User: A methionine on a helix of the target, an EthD domain-containing protein from Halobacteria, sits against a nanobody's CDR2 loop. What should the nanobody offer it and its neighbours?

Target sequence: MRELTVAFEKRDDLTTAELRDYYHETHAPLVSELPNLVGYEVTFPADPDQSPYDGVARLRFPDADAMSEAMATEVATEMQADATAFADTETMVQVVGETTDLLE

Starting nanobody: QVQLAESGGGLVQAGGSLRLSCAASGRSLKVLQMGWFRQAPGKERDFVAGINVFVSITYYADSVKGRFTITRDNYKNTLYLQMDSLKPEDTAVYYCKGTYVNVRTSEIPDVWGQGTLVTVSS

Predicted starting complex, target first:
């Protein structure tokens, strides 16, 4: 499985509640339109004031070719642009790689 | 505003190579995607190769896979297309394209270069 993991900080002008509402109501439905997506999860911190990030998203694809096809689409462009509505895109970090389940 | 300028086009014999460059200049918007397109005489503009800048993932039209390589130098703000094993059907005007987001307005402008001619003789 190929995975994109993204950690983001919210925009300074949003509350935590506004971020989470926007993410669930607008951003996540847009990301869910990506082709070849087989997993999509977000983690919000239990204690936002003590967390360096306001969310961590994980997008999973069957393989590298499936991810590359998805990232070439207009949906990918739209979801990346939509991140500016809730996240500080200057501080976002990402990892692309293979996810290993270590409790097997 | 971002401006794109292509260079590196020219005349080459079949089986040869060329490297196209696309330099970005002007006010910085956040780049989302960059790519190369081409238009042969009498045909529509076709996708050649692209890169999703955020994840650094490259993708190619089937007709150029294994022969063309897209790369980006973040330091120089320059996109490249290395074209190897060129064929007469690769003859076209090649255009650089960038898709950006304006973080203040949420607009997603596309920016196109002026094009550079590649001619592959048999």
């Amino acid at each position: 499985m190929r995975e994109l993991t993204v950690a983001f900080e919210k925009r300074d002008d949003l509350t935590t509640a506004e971020l989470r509402d926007y993410y669930h109501e607008t951003h996540a439905p847009l990301v869910s339109e990506l082709p070849n997506l087989v997993g999509y999860e977000v983690t919000f911190p239990a204690d936002p004031d003590q967390s360096p990030y306001d969310g961590v998203a994980r997008l999973r694809f069957p393989d590298a070719d499936a991810m590359s096809e998805a990232m070439a689409t207009e949906v990918a462009t739209e979801m990346q642009a939509d991140a500016t509505a809730f996240a500080d895109t200057e501080t976002m970090v990402q990892v692309v790689g293979e996810t290993t389940d270590l409790l097997e | 505003q971002v401006q794109l300028a292509e260079s590196g086009g020219g005349l080459v014999q079949a089986g040869g190579s060329l490297r196209l460059s696309c330099a970005a200049s002007g006010r910085s918007l956040k780049v989302l995607q960059m790519g190369w397109f081409r238009q042969a005489p009498g045909k529509e503009r076709d996708f050649v190769a692209g890169i999703n800048v955020f994840v650094s993932i490259t993708y190619y039209a089937d007709s150029v896979k294994g022969r063309f390589t897209i790369t980006r130098d973040n330091y120089k703000n320059t996109l490249y297309l290395q074209m190897d094993s060129l064929k007469p059907e690769d003859t076209a005007v090649y255009y650089c394209k960038g898709t950006y987001v304006n973080v203040r307005t949420s607009e997603i402008p596309d920016v196109w270069g002026q094009g550079t001619l590649v001619t592959v003789s048999s």

Advisor: That is the target's Met71, in a largely helical site bordered by strands and a loop. All structures and binding changes here are computational predictions, not observations. Numbering runs sequentially along each chain, and each variant is built on the running best, initially the starting nanobody.

User: The binder's Ile57, in CDR2, rests against the target's Met67 and Ser68. With Ile57→Leu, does predicted binding go up, down, or stay flat?

Advisor: Down. The variant has no reliable docking geometry, so its contacts cannot be read. Leucine branches farther from the backbone, which may suit this helix surface less well.

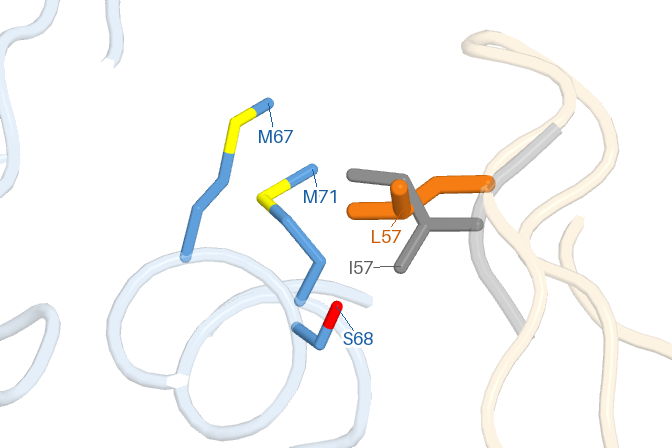
Ile57→Leu near the target's Met67, Ser68 and Met71, with the old side chain gray, the new one orange and target residues blue. Each close-up shows one of several predicted models, with close polar atoms joined by dashes; the text follows the consensus of the predictions, so the two can differ.

User: Ile108, in the binder's CDR3, touches the target's Ala81. Is Ile108→Gly predicted to favour binding or disfavour it?

Advisor: It strongly disfavours it, and no dependable complex emerges. Glycine probably leaves the small, nonpolar alanine uncovered and loosens the loop.

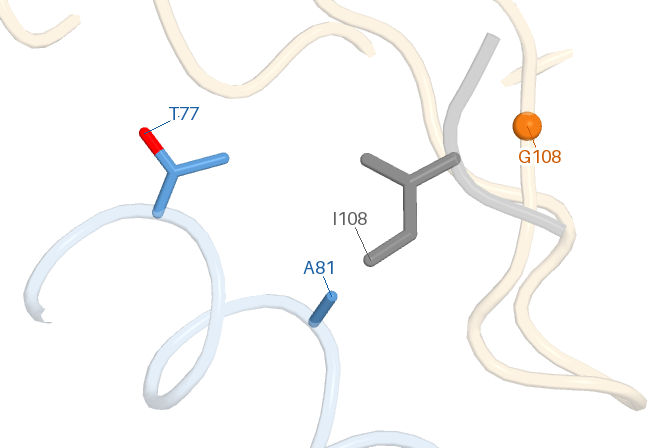
Ile108→Gly laid onto the earlier design's pose, near the target's Thr77 and Ala81.

User: The binder's Thr58, in CDR2, only grazes the target's Ser68. Which is expected to bind more tightly, the Thr58→Gln variant or the running best?

Advisor: Neither; they look equivalent. Glutamine finds no lasting partner, suggesting this position contributes little. Thr58 stays.

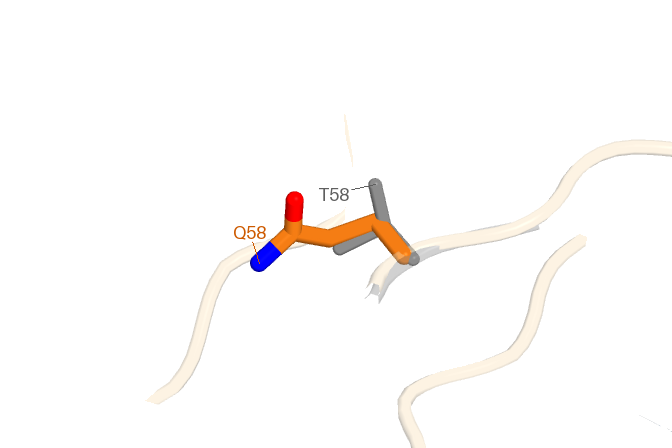
Thr58→Gln, with no target residue close enough to be drawn.

User: The binder's Asn52, in CDR2, leans on the target's Met71 and hydrogen-bonds to its backbone and to Gln80. Does Asn52→Leu leave predicted binding better or worse?

Advisor: Far worse, with no trustworthy placement on the target. Leucine is similar in size but lacks the amide, so it likely strands those polar groups without a partner.

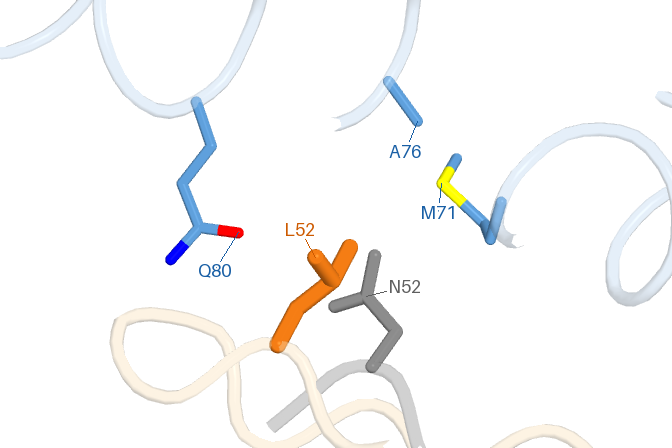
Asn52→Leu near the target's Met71, Ala76 and Gln80.

User: Gln33, in the binder's CDR1, hydrogen-bonds to the target's Thr77 and Met71 backbone. Is modelled binding up, down, or flat with Gln33→Tyr?

Advisor: Sharply down, and the docking becomes uncertain. A rigid aromatic ring probably cannot fit where a slender, flexible side chain reaches the helix.

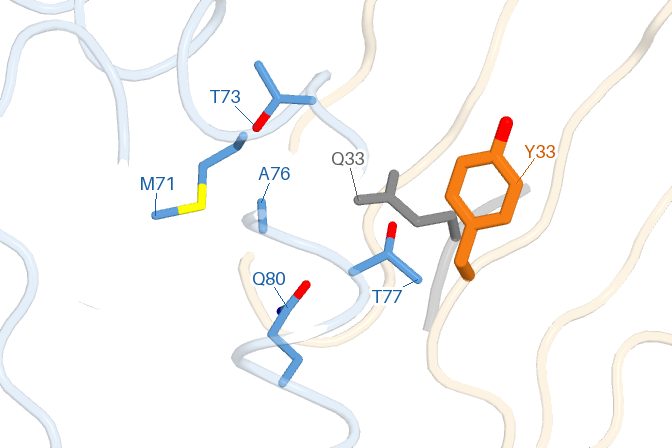
Gln33→Tyr near the target's Met71, Thr77 and Gln80.

User: In the binder, Ile57 meets the target's Met67 and Ser68, while Ser106 in CDR3 has no regular contact. Do Ile57→Tyr and Ser106→Leu together favour predicted binding?

Advisor: They disfavour it heavily, leaving no credible pose. Tyrosine may crowd the helix, but the two mutations' effects cannot be separated.

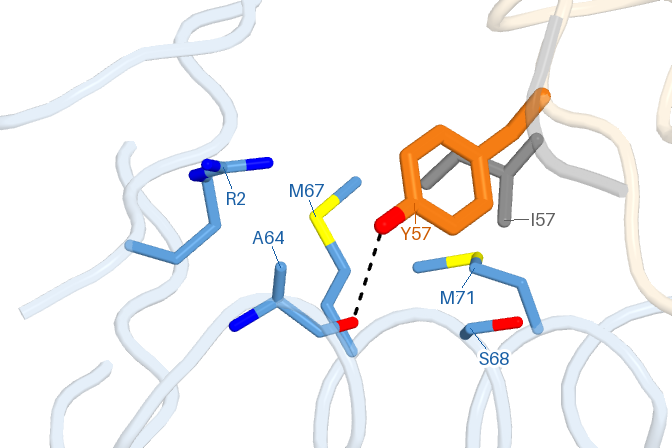
Ile57→Tyr near the target's Met67, Ser68 and Met71.

User: In the binder's CDR2, Phe54 touches the target's Val6, Met92 and Gln94, with a backbone hydrogen bond to Gln94, and Tyr59 covers Ala72. Which should bind more tightly, a variant with Phe54→Leu and Tyr59→Ile or the running best?

Advisor: The running best, by a wide predicted margin. The variant settles into no convincing arrangement. Shorter, branched side chains may fit poorly at either position or both.

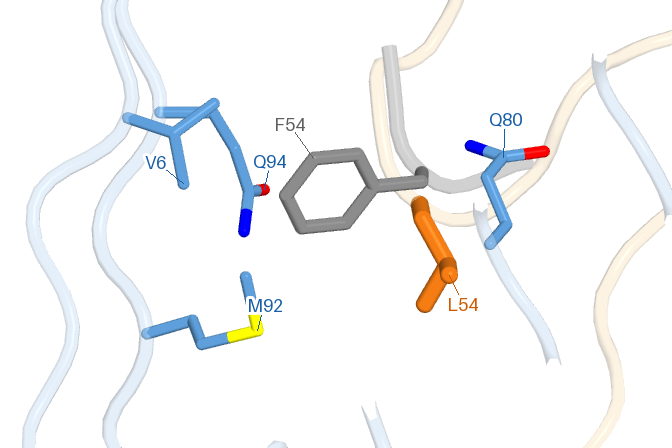
Phe54→Leu near the target's Val6, Gln80, Met92 and Gln94.

User: The binder's Lys30, in CDR1, touches the target's loop residue Thr89, and Val101, in CDR3, meets Ala81 and Thr84. Do Lys30→Leu and Val101→Leu make modelled binding better or worse?

Advisor: Neither; it looks about equal. Leu30 loses Thr89, while Leu101 keeps valine's partners. Both positions seem tolerant, unless the effects cancel. Neither mutation is kept.

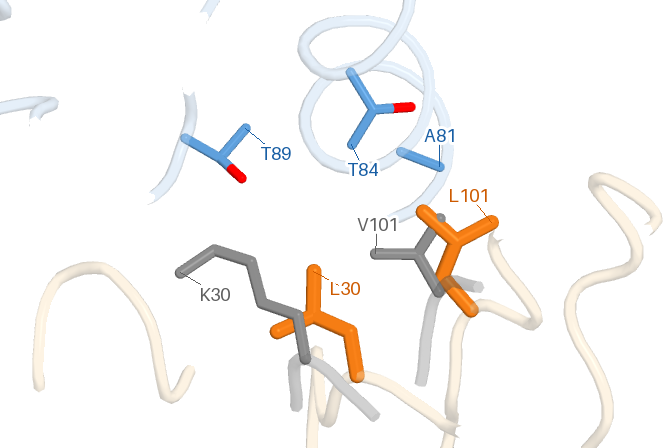
Val101→Leu and Lys30→Leu near the target's Ala81, Thr84 and Thr89.

User: Take the binder's Phe54 again, against the target's Val6, Met92 and Gln94. Does Phe54→Met send predicted binding up, down, or nowhere?

Advisor: Up, and this becomes the running best. Met54 gives up those partners and lies against the target's Gln80. The binder's Ile57 gains Met71, while its Val55 loses Val96. A flexible, unbranched side chain may let CDR2 settle closer to the helices, though the contacts alone do not clearly explain the gain.

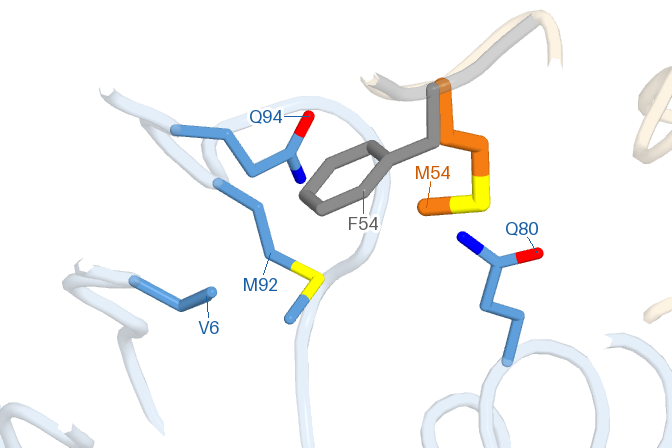
Phe54→Met near the target's Val6, Gln80, Met92 and Gln94.

User: The binder's Tyr59 covers the target's Ala72, and Val103, in CDR3, touches Thr84. Are Tyr59→Asn and Val103→Gly together expected to favour binding or disfavour it?

Advisor: They greatly disfavour it. Asn59 still reaches Ala72, but Gly103 loses Thr84. Both mutations strip away nonpolar surface, so either could be responsible.

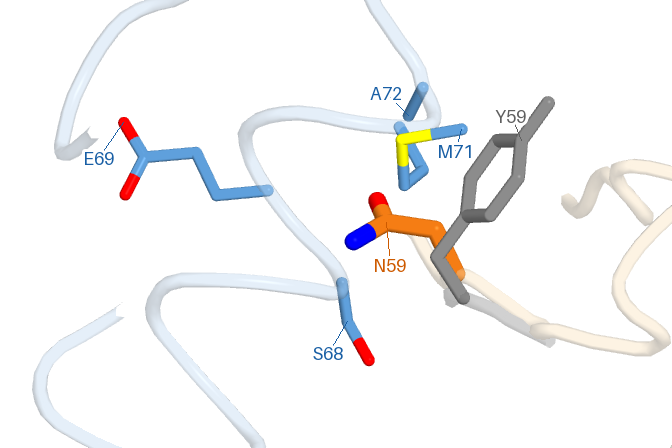
Tyr59→Asn near the target's Ser68, Glu69, Met71 and Ala72.

User: Val55, in the binder's CDR2, nestles against the target's strand residue Leu4 and against Met71. Compare Val55→Leu with the running best: which is predicted to bind more tightly?

Advisor: The running best. Leu55 keeps those partners and adds Gln94, but the binder's Asn52 no longer leans on Met71. The extra bulk probably nudges the loop out of place.

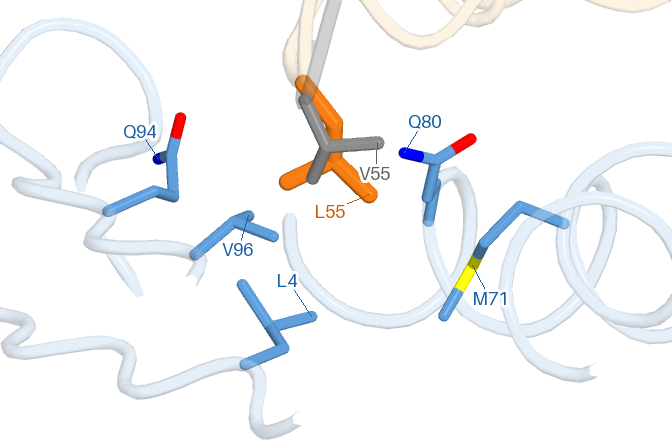
Val55→Leu near the target's Leu4, Met71, Gln94 and Val96.

User: With Met54 in place, the binder's Ile57 touches the target's Met67, Ser68 and Met71. In this setting, does Ile57→Leu leave predicted binding better or worse?

Advisor: Worse. Leu57 holds on to the methionines but loses Ser68. Leucine falls short in both settings, suggesting that isoleucine's shape matters beyond its hydrophobicity.

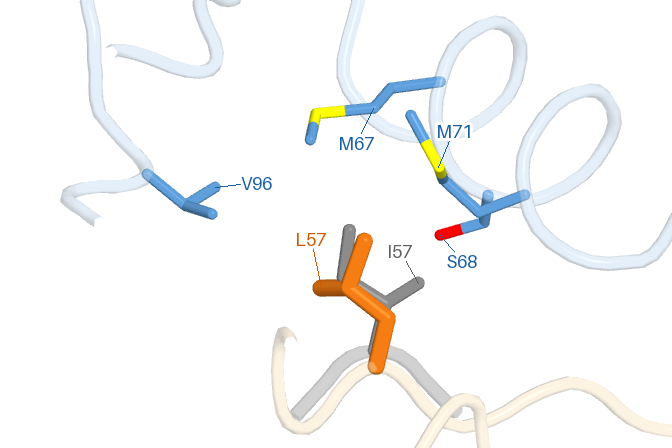
Ile57→Leu near the target's Met67, Ser68, Met71 and Val96.

User: The binder's Gln33 hydrogen-bonds to the target's Thr77 and Met71 backbone, and Ser106 has no steady partner. With Gln33→Lys and Ser106→Thr, is computed binding up, down, or flat?

Advisor: Up, so both join the running best. Lys33 keeps the bond to Thr77 but not to Met71, and Thr106 has no lasting contact. The binder's Tyr59 now touches Ser68 and hydrogen-bonds to the backbones of Ser68 and Ala72, while Asn52 stops leaning on Met71. A flexible, positive lysine plausibly suits this acidic target, but neither mutation can be credited alone.

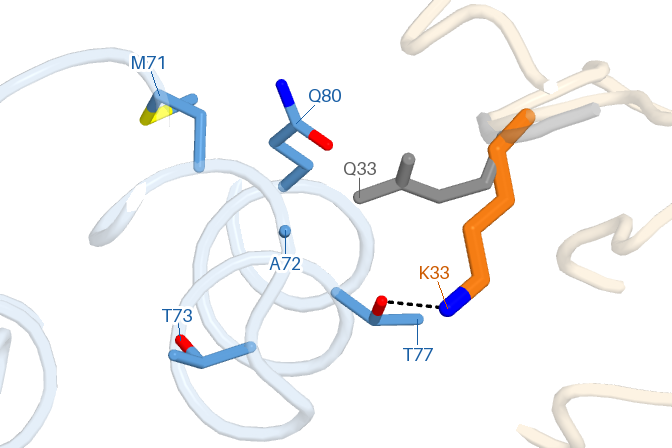
Gln33→Lys near the target's Met71, Ala72, Thr77 and Gln80.

User: Now the binder's Lys33 bonds to the target's Thr77, and Tyr59 lies along Ser68 and Ala72, bonding to their backbones. Do Lys33→Tyr and Tyr59→Ile favour modelled binding or disfavour it?

Advisor: They strongly disfavour it, and no reliable complex forms. Tyrosine at 33 is already costly alone and could be enough here. Isoleucine also cannot make Tyr59's side-chain hydrogen bonds, but its share is unknown.

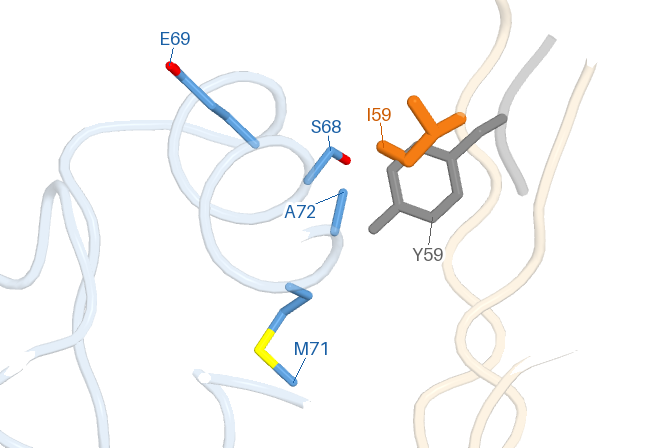
Tyr59→Ile near the target's Ser68, Glu69, Met71 and Ala72.

User: The binder's Ile108 sits against the target's Ala81. Which is expected to bind more tightly, the Ile108→Leu variant or the running best?

Advisor: The running best. Leu108 still touches Ala81, so the contacts leave the drop unexplained. Given the larger loss with glycine, the position seems to need both nonpolar bulk and isoleucine's shape.

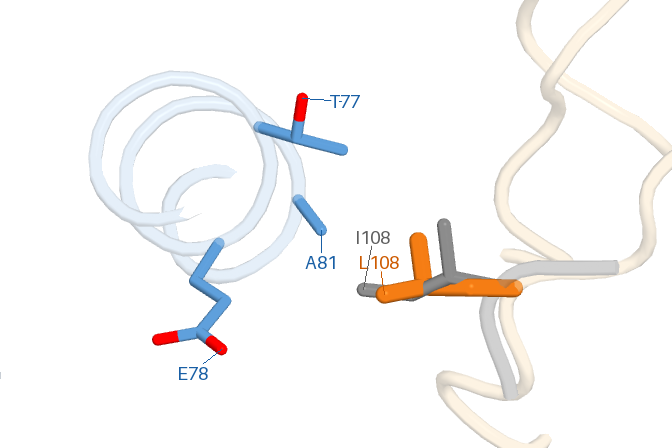
Ile108→Leu near the target's Thr77, Glu78 and Ala81.

User: Pro109, in the binder's CDR3, makes no consistent contact with the target. Does Pro109→Val leave predicted binding better or worse than the running best?

Advisor: Better, and it is kept. Val109 has no steady contact either, but the binder's Thr106 now reaches the target's Ala85. Removing proline's backbone constraint may let CDR3 lie closer along the helix.

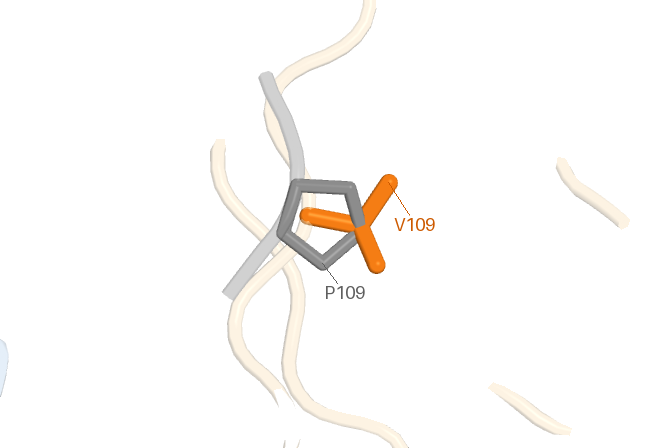
Pro109→Val, with no target residue close enough to be drawn.

User: Which design comes out best overall?

Advisor: The one carrying Gln33→Lys, Phe54→Met, Ser106→Thr and Pro109→Val. It is predicted to bind far better than the start, with a confidently modelled interface.

Final nanobody: QVQLAESGGGLVQAGGSLRLSCAASGRSLKVLKMGWFRQAPGKERDFVAGINVMVSITYYADSVKGRFTITRDNYKNTLYLQMDSLKPEDTAVYYCKGTYVNVRTTEIVDVWGQGTLVTVSS

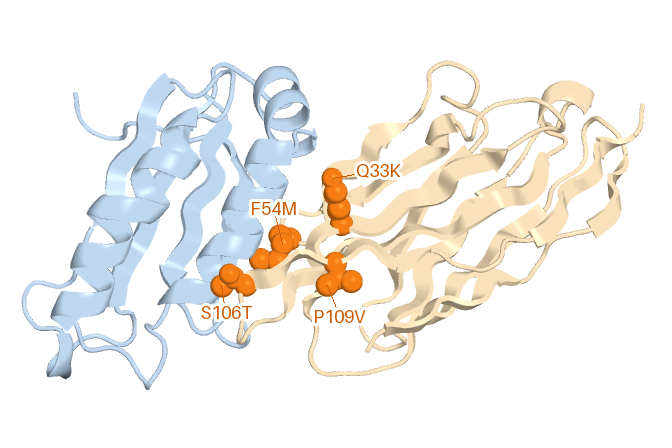
The whole final complex, with the target pale blue, the binder pale orange and side chains that differ from the start as orange spheres.

User: What does this target want from a binder?

Advisor: The predictions favour slender polar side chains and snug nonpolar ones along its helices. In the final model, the binder's Asn52 hydrogen-bonds to the target's Met71 backbone and Gln80. Lys33 bonds to Thr77 and forms a salt bridge with Glu74, while Tyr59 bonds to the backbones of Ser68 and Ala72.

Around the target's Met67 and Met71, they favour the binder's Val55 and Ile57, both branched close to the backbone, with Val55 also reaching Leu4 and Val96 on the strands. Flexible Met54 joins the binder's Leu32 against the target's Gln80. In CDR3, Ile108 covers the target's Glu78 and Ala81, while Val101, Val103 and Thr106 share the patch of Ala81, Thr84 and Ala85. Valine is preferred to proline at 109, apparently for loop shape. Binder positions 30, 58 and 101 seem more forgiving.

The predictions argue against tyrosine at binder position 33, glycine at 108, and leucine at 52, 55, 57 or 108. Replacing Tyr59 or shrinking Val103 also looks risky, though those changes appear only alongside other mutations.